A binder for this site on dephospho-CoA kinase from Bacillota has to reconcile two kinds of chemistry. Nonpolar side chains, which benefit from burial, lie among charged ones, which are costly to strip of water without a polar partner.

Target sequence: MFKLPKKKIIGITGTMGSGKSQVGKILSEQYSVLDCDRVNAELLLPNRKGFEELKERKLIKIDEDGYLDKKQLSFDMFQDKMIKKEVENILHPLIFQEMNAWIENQKDGLVFIEMPLLFEIGAQDHFDSIWCVVTKRNIALERLTKYRHIDTQEAMKRITKQMSEEKKASLSDVVIYNNGTLKELKQTIAQMVEREKSWS

Starting minibinder, 83 residues: EELTDDEKFLLKQFSSIPEIRKKFLGGGGEPTKEDLKKFIKYFLENKEDFEEELSILYYLNLFGSFEDQDDFVDYLNDIAESD

Structure prediction before any mutation:
């Protein structure tokens, strides 16, 4: 019998509200799961690497208690794509550093990383397998016929949005459909975990 | 009734997004609580268009502790459905 000595790193992504966090909760009963959004939040605490880098670059304001003025930063990022990009170019490498350190500290041969914007930030190469959680909705003909009076630009936007979700699923190694009961979701997750453990 | 401090902040944030301003505000006037409810409903119905904005609001931890992103979405839904 031949076993690989290296950890298998599974990325979990999906749109907000797809049930990605529910998948993570189920997995955490038996496996190590890291939430990258929480890593982000922790990097922005006083004296943490994200806070200090942003402060050095003069991208943040600091309140009288020494904390990041989160509301001002949020407003600046929404208003100015250049500020958003600068902040993200600082935070993304730091998130990967924290992720890699966390992975090295896990004893399990199979670890899971929740990263909602996995494809948007181009993180695919960090993972051995990518799971996309989708709440399958039949937005096909029934919804399009309901909106058939919308103009061409709106119709094209909806078609592009649908294709983007299909693109994410096609780029993923596993698609988790969260369309049923919690019991059904647990069964699906168990099946996909067994597939990941077999020589794939 | 009266907007909470968090609701005032959300109203300001959503009002700053050009697509929302064009679609709902029509070219002036100060946004209201009813506008906030409309913005949130639109936001949640089109989450794929606004995932980065939702993620920024979530990971900056602006509104206290949420267990996960779904709790944050539930918080937004509660505002949109309040009457």
């Amino acid at each position: 019998m031949f076993k690989l000595p290296k950890k298998k790193i599974i990325g979990i992504t999906g749109t907000m509200g797809s049930g990605k966090s529910q998948v993570g909760k189920i997995l955490s009963e038996q496996y190590s799961v890291l939430d990258c959004d929480r890593v982000n939040a922790e990097l922005l605490l006083p004296n943490r690497k994200g806070f200090e880098e942003l402060k050095e670059r003069k991208l943040i304001k600091i309140d009288e208690d020494g904390y990041l003025d989160k509301k001002q930063l949020s407003f600046d990022m929404f208003q100015d794509k250049m500020i958003k990009k600068e902040v993200e170019n600082i935070l993304h490498p730091l998130i990967f550093q924290e992720m890699n350190a966390w992975i090295e500290n896990q004893k399990d041969g199979l670890v899971f990383i929740e990263m909602p914007l996995l494809f948007e930030i181009g993180a695919q190469d960090h993972f051995d397998s990518i799971w996309c959680v989708v709440t399958k909705r039949n937005i096909a003909l029934e919804r399009l016929t309901k909106y058939r009076h919308i103009d061409t630009q709106e119709a094209m936007k909806r078609i592009t949005k649908q294709m983007s979700e299909e693109k994410k699923a096609s780029l993923s190694d596993v698609v988790i459909y969260n369309n049923g009961t919690l019991k059904e979701l647990k069964q699906t997750i168990a099946q996909m975990v067994e597939r990941e453990k077999s020589w794939s | 009734e009266e907007l909470t401090d968090d609701e005032k902040f959300l109203l300001k944030q959503f009002s700053s997004i050009p697509e929302i301003r064009k679609k709902f505000l029509g070219g002036g006037g100060e946004p209201t609580k009813e506008d906030l409810k409309k913005f949130i409903k639109y936001f949640l119905e089109n989450k794929e268009d606004f995932e980065e904005e939702l993620s920024i609001l979530y990971y900056l931890n602006l509104f206290g502790s949420f267990e996960d992103q779904d709790d944050f979405v539930d918080y937004l839904n509660d505002i949109a459905e309040s009457d």

Every structure and change in binding here is a computational prediction, unconfirmed by measurement. All swaps are in the binder, and the starting design begins as the current lead.

Against the target, p.Glu48Tyr with p.Leu57Arg makes for a worse predicted binder. In the lead's third helix, Glu48 only grazes the kinase, while Leu57 rests on target Phe78. The variant cannot be placed reliably, but putting a charge against that aromatic ring is a plausible cost.

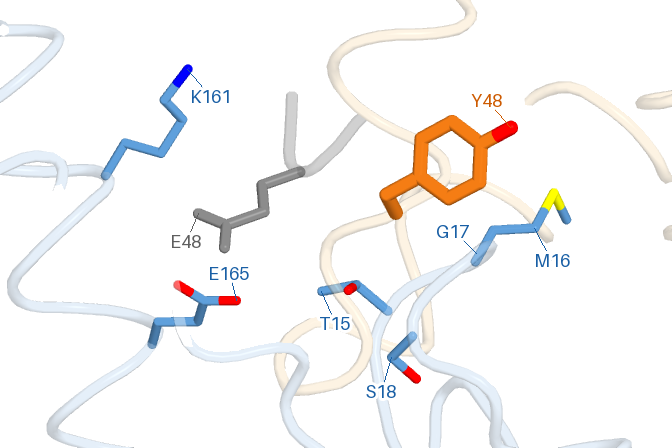
The p.Glu48Tyr swap is overlaid on the earlier pose, with the old side chain gray, the new one orange, and target residues including Thr15, Lys161 and Glu165 blue. The close-ups each come from a single predicted structure, whose polar contacts are dashed; only those that persist from model to model count as bonds in the text.

Where p.Ile56Met and p.Glu67Gln are made, predicted affinity slips. Binder Ile56 sits against target Met77, Phe78 and Lys84, and the backbone of binder loop residue Glu67 hydrogen-bonds to target Arg38. The new geometry is uncertain; flexible methionine may fit less snugly than branched isoleucine.

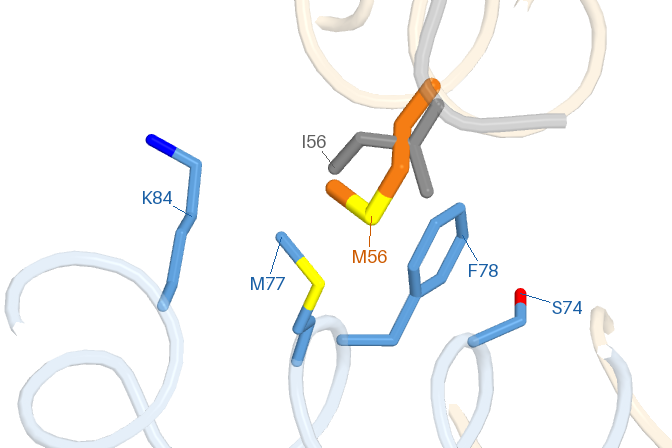
The p.Ile56Met swap is shown with target Ser74, Met77, Phe78 and Lys84.

Annotation for p.Glu45Trp with p.Tyr59Lys: predicted to reduce affinity. In the third helix, Glu45 has no lasting target contact, whereas Tyr59 lies against target Asp37, Asn40 and Leu44. With no dependable pose for the variant, neither swap can be singled out.

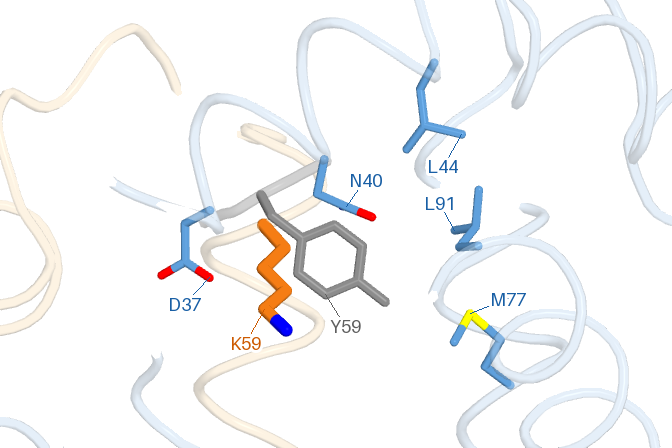
The p.Tyr59Lys swap appears near target Asp37, Asn40 and Leu44.

The binder with p.Leu60Ile and p.Glu67Asp is a weaker predicted hit than the current lead. Binder Leu60 touches target Ser74, and its backbone hydrogen-bonds to target Lys70. Both swaps are conservative, but branching nearer the backbone or shortening the loop's acid might disturb the fit. The variant's placement is unresolved.

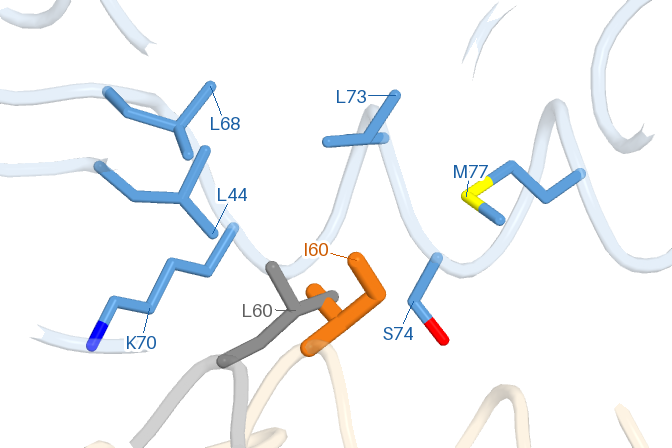
The p.Leu60Ile swap is drawn with target Lys70, Leu73 and Ser74.

Together, p.Gln13Thr, p.Ser55Met, p.Leu60Phe and p.Gln69Glu boost predicted affinity. In the first helix, Thr13 gives up glutamine's hydrogen bonds to target Ser74 and Phe75 and meets target Phe78. In the third, Met55 reaches target Met16, Pro116 and Leu117, where serine makes little contact, and binder Phe60 settles against target Leu44, Leu73 and Met77. In the fourth, Glu69 trades a hydrogen bond to target Asp37 for a salt bridge to target Lys20, though that aspartate's like charge stays close. Greater nonpolar burial probably helps, but no swap is isolated. All four carry forward.

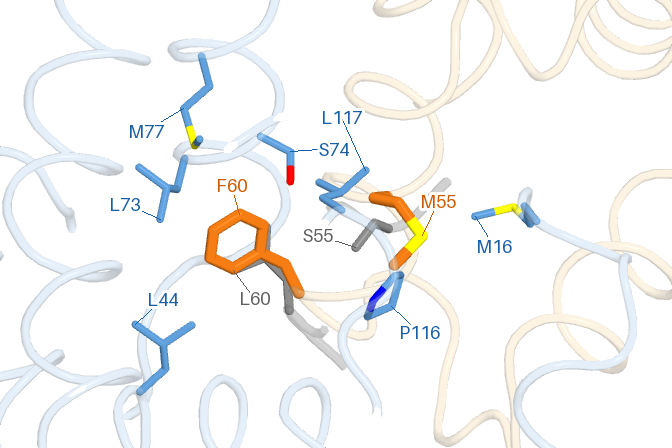
The p.Leu60Phe and p.Ser55Met swaps are shown with target Met16, Leu44, Leu73, Met77, Pro116 and Leu117.

Against the target, p.Ser16His, p.Glu51Leu, p.Tyr58Leu and p.Tyr59Phe make for a far worse predicted binder. The lead's Ser16 touches target Gln79, and its Tyr58 and Tyr59 meet target Asp37, the latter with a hydrogen bond. Binder Glu51, also in the third helix, pairs with target Lys168 and hydrogen-bonds to the target's Met16 backbone. No trustworthy pose emerges, but removing several polar partners is a likely penalty.

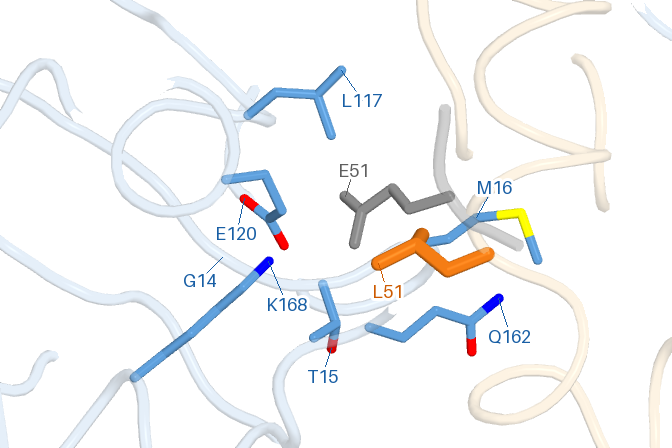
The p.Glu51Leu swap appears among target Thr15, Met16, Leu117, Glu120 and Lys168.

Where p.Lys47Met and p.Phe72Pro are made, computed affinity slips. Binder Lys47 and Phe72 both lean on target Met16, and neither replacement does. Proline may also distort the fourth helix. The binder shifts, bringing its Tyr59 to target His92, but the new contacts apparently fail to compensate.

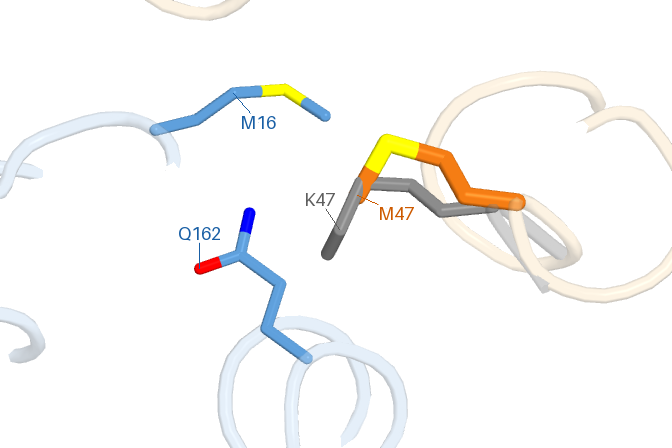
The p.Lys47Met swap is shown near target Met16 and Gln162, with the old binder overlaid on the new pose.

Annotation for p.Glu48Met with p.Glu51Leu: affinity-reducing in the model. Binder Met48 loses glutamate's hydrogen bond to the target's Glu165 backbone. Binder Leu51 loses the bonds to target Met16 and Lys168 and only brushes target Leu117 and Glu120. Both original acids sit near like charges, yet their polar contacts seem to outweigh that repulsion.

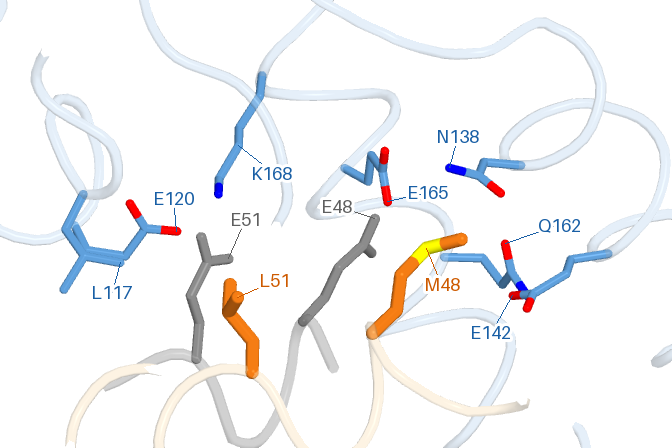
The p.Glu51Leu and p.Glu48Met swaps are drawn with target Leu117, Glu120, Glu165 and Lys168.

The binder with p.Ile17Leu and p.Asn61Gly is a far stronger predicted hit than the current lead. Its loop residue 17 stays on target Phe78. At the end of the third helix, Asn61 hardly reaches target Lys70, whereas the Gly61 backbone hydrogen-bonds to target Ser74. Binder Phe9, Thr13 and Phe43 gain contacts with target Ser74, Phe75 and Phe78, respectively. The pair may allow closer seating against this target helix, and both swaps are kept.

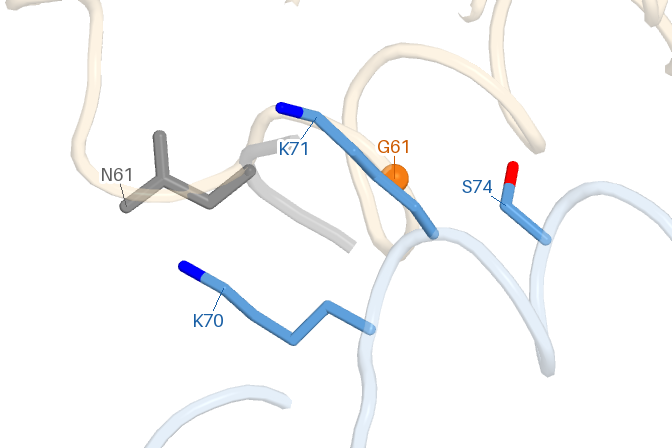
The p.Asn61Gly swap appears beside target Lys70, Lys71 and Ser74, with the old binder overlaid on the new pose.

The p.Phe63Lys and p.Glu69Asn swaps compromise predicted affinity. Binder loop residue Phe63 covers target Asp37 and Ala41, while lysine merely skims target Lys71. Binder Asn69 touches target Met16 but forfeits the salt bridge to target Lys20. Either loss could account for the decline.

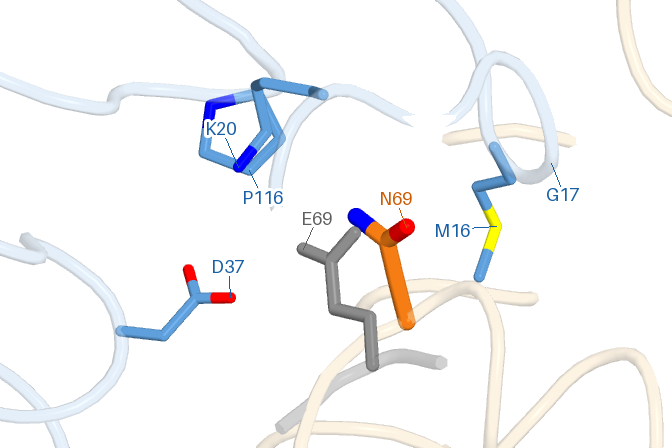
The p.Glu69Asn swap is shown with target Met16, Lys20, Asp37 and Pro116.

Against the target, p.Leu17Ile with p.Phe60Leu makes for a far worse modelled binder. Binder Ile17 still meets target Phe78, but Leu60 falls short of target Leu44 and Leu91, which the ring reaches. The recently gained contacts of binder Phe9, Thr13 and Phe43 also vanish. An underfilled pocket and looser seating may both contribute.

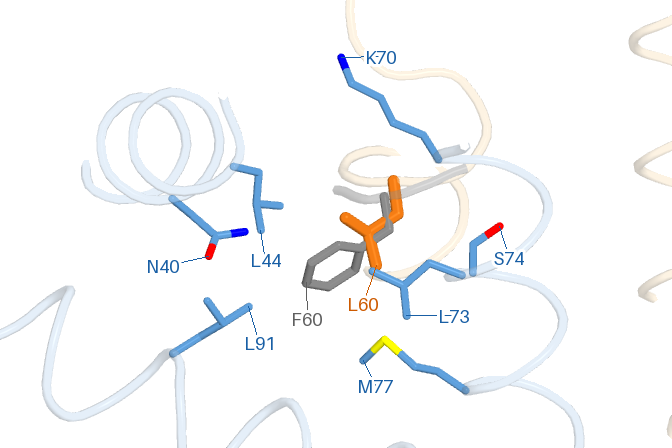
The p.Phe60Leu swap appears among target Leu44, Leu73, Met77 and Leu91.

Where p.Glu45Asp, p.Lys47Ala, p.Met55Gly and p.Asp68His are made, expected affinity slips. Trimming binder positions 47 and 55 removes most of their contact with target Met16, along with methionine's hold on target Pro116 and Leu117. In the binder's loop, His68 stays on target Ser21 but lacks aspartate's salt bridge to target Lys25. The cost may be shared, and glycine could also loosen the middle of the helix.

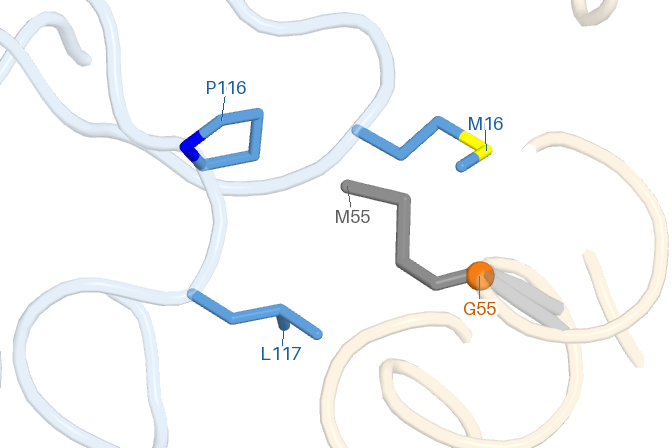
The p.Met55Gly swap is drawn with target Met16, Pro116 and Leu117.

Annotation for p.Glu45Tyr with p.Glu48Asp: predicted to be roughly affinity-neutral. Binder position 45 remains off the interface. Binder Asp48 retains contact with target Ser164 without the hydrogen bond to target Glu165, suggesting that this bond is dispensable. The current lead stays.

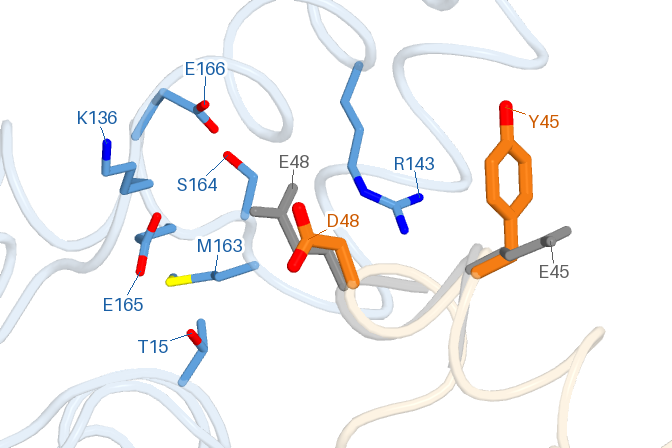
The p.Glu48Asp and p.Glu45Tyr swaps are shown with target residues including Ser164 and Glu165.

The binder with p.Glu45Gln and p.Glu67Gly is computed to be a comparable hit to the current lead. Neither new residue engages the target consistently. The salt bridge from binder Glu67 to target Lys25 disappears, perhaps cheaply because binder Asp68 also pairs with that lysine. Neither swap is kept.

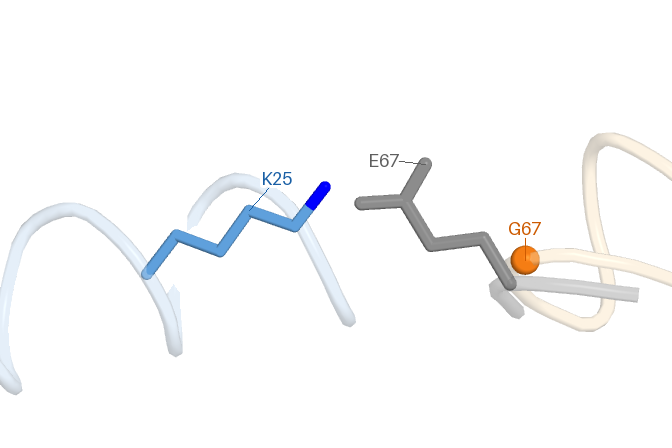
The p.Glu67Gly swap appears beside target Lys25.

The p.Leu11Ile and p.Tyr59Lys swaps boost predicted affinity. Position 11, in the first helix, makes no lasting target contact with either side chain. Binder Lys59 loses tyrosine's hydrogen bond but lies along target Asp37 and Asn40, where its positive charge may suit the acid. Binder Ser16, Glu51 and Phe60 also gain contacts. The same lysine appears in an earlier losing variant, so its accompanying swap or the remodelled surroundings probably matter. Both swaps carry forward.

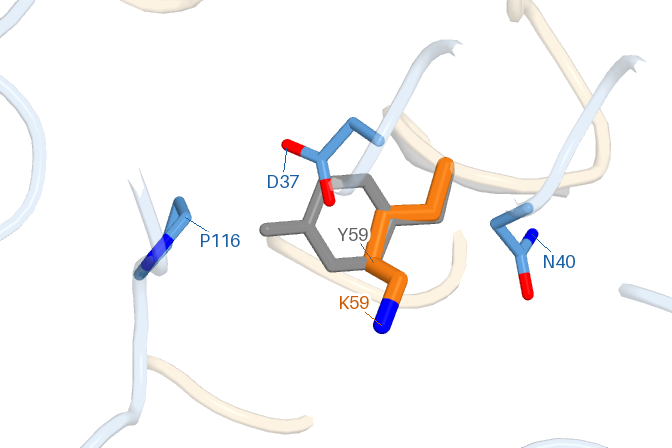
The p.Tyr59Lys swap is drawn with target Asp37, Asn40 and Pro116.

Against the target, p.Lys59Tyr with p.Asp68Ser makes for a worse predicted binder. Binder Tyr59 regains its hydrogen bond to target Asp37, but Ser68 loses the salt bridge to target Lys25, and binder Glu51 and Glu52 leave target Leu117. Poorer charge matching at either swapped position could contribute.

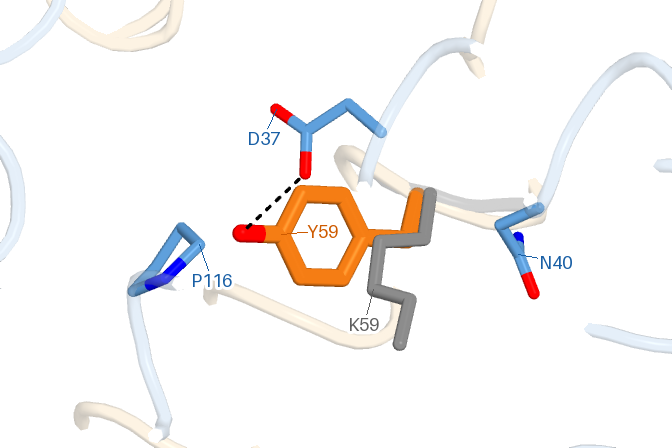
The p.Lys59Tyr swap is shown with target Asp37, Asn40 and Pro116.

The best design carries p.Leu11Ile, p.Gln13Thr, p.Ile17Leu, p.Ser55Met, p.Tyr59Lys, p.Leu60Phe, p.Asn61Gly and p.Gln69Glu. It is predicted to bind far better than the start, with a confidently modelled interface.

Final sequence: EELTDDEKFLIKTFSSLPEIRKKFLGGGGEPTKEDLKKFIKYFLENKEDFEEELMILYKFGLFGSFEDEDDFVDYLNDIAESD

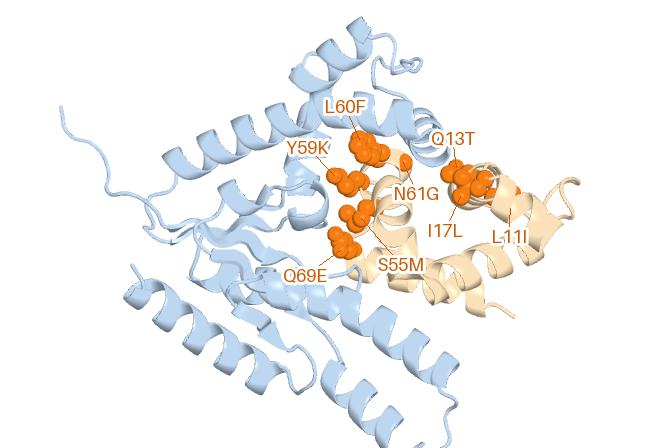
The final complex shows the target in pale blue and the binder in pale orange, with side chains changed from the start as orange spheres.

The predictions favor a binder whose third helix supplies well-fitted nonpolar bulk: Phe60 in the pocket of target Leu44, Leu73, Met77 and Leu91, and Met55 against target Met16, Pro116 and Leu117. They favor surrounding target Phe78 with binder Leu17, Ile56 and Leu57, covering target Met16 with binder Lys47 and Phe72, and keeping binder Gly61 small and Phe63 aromatic.

Among charges, they favor acids at binder positions 51, 68 and 69, facing target Lys168, Lys25 and Lys20, and, in the final setting, binder Lys59 near target Asp37. Binder positions 45 and 67 appear more permissive in the later lead. Since every variant combines swaps, these preferences are inferences. The predictions discourage shrinking the nonpolar anchors, replacing them with charges, exchanging Glu51 for leucine, and putting proline in the fourth helix.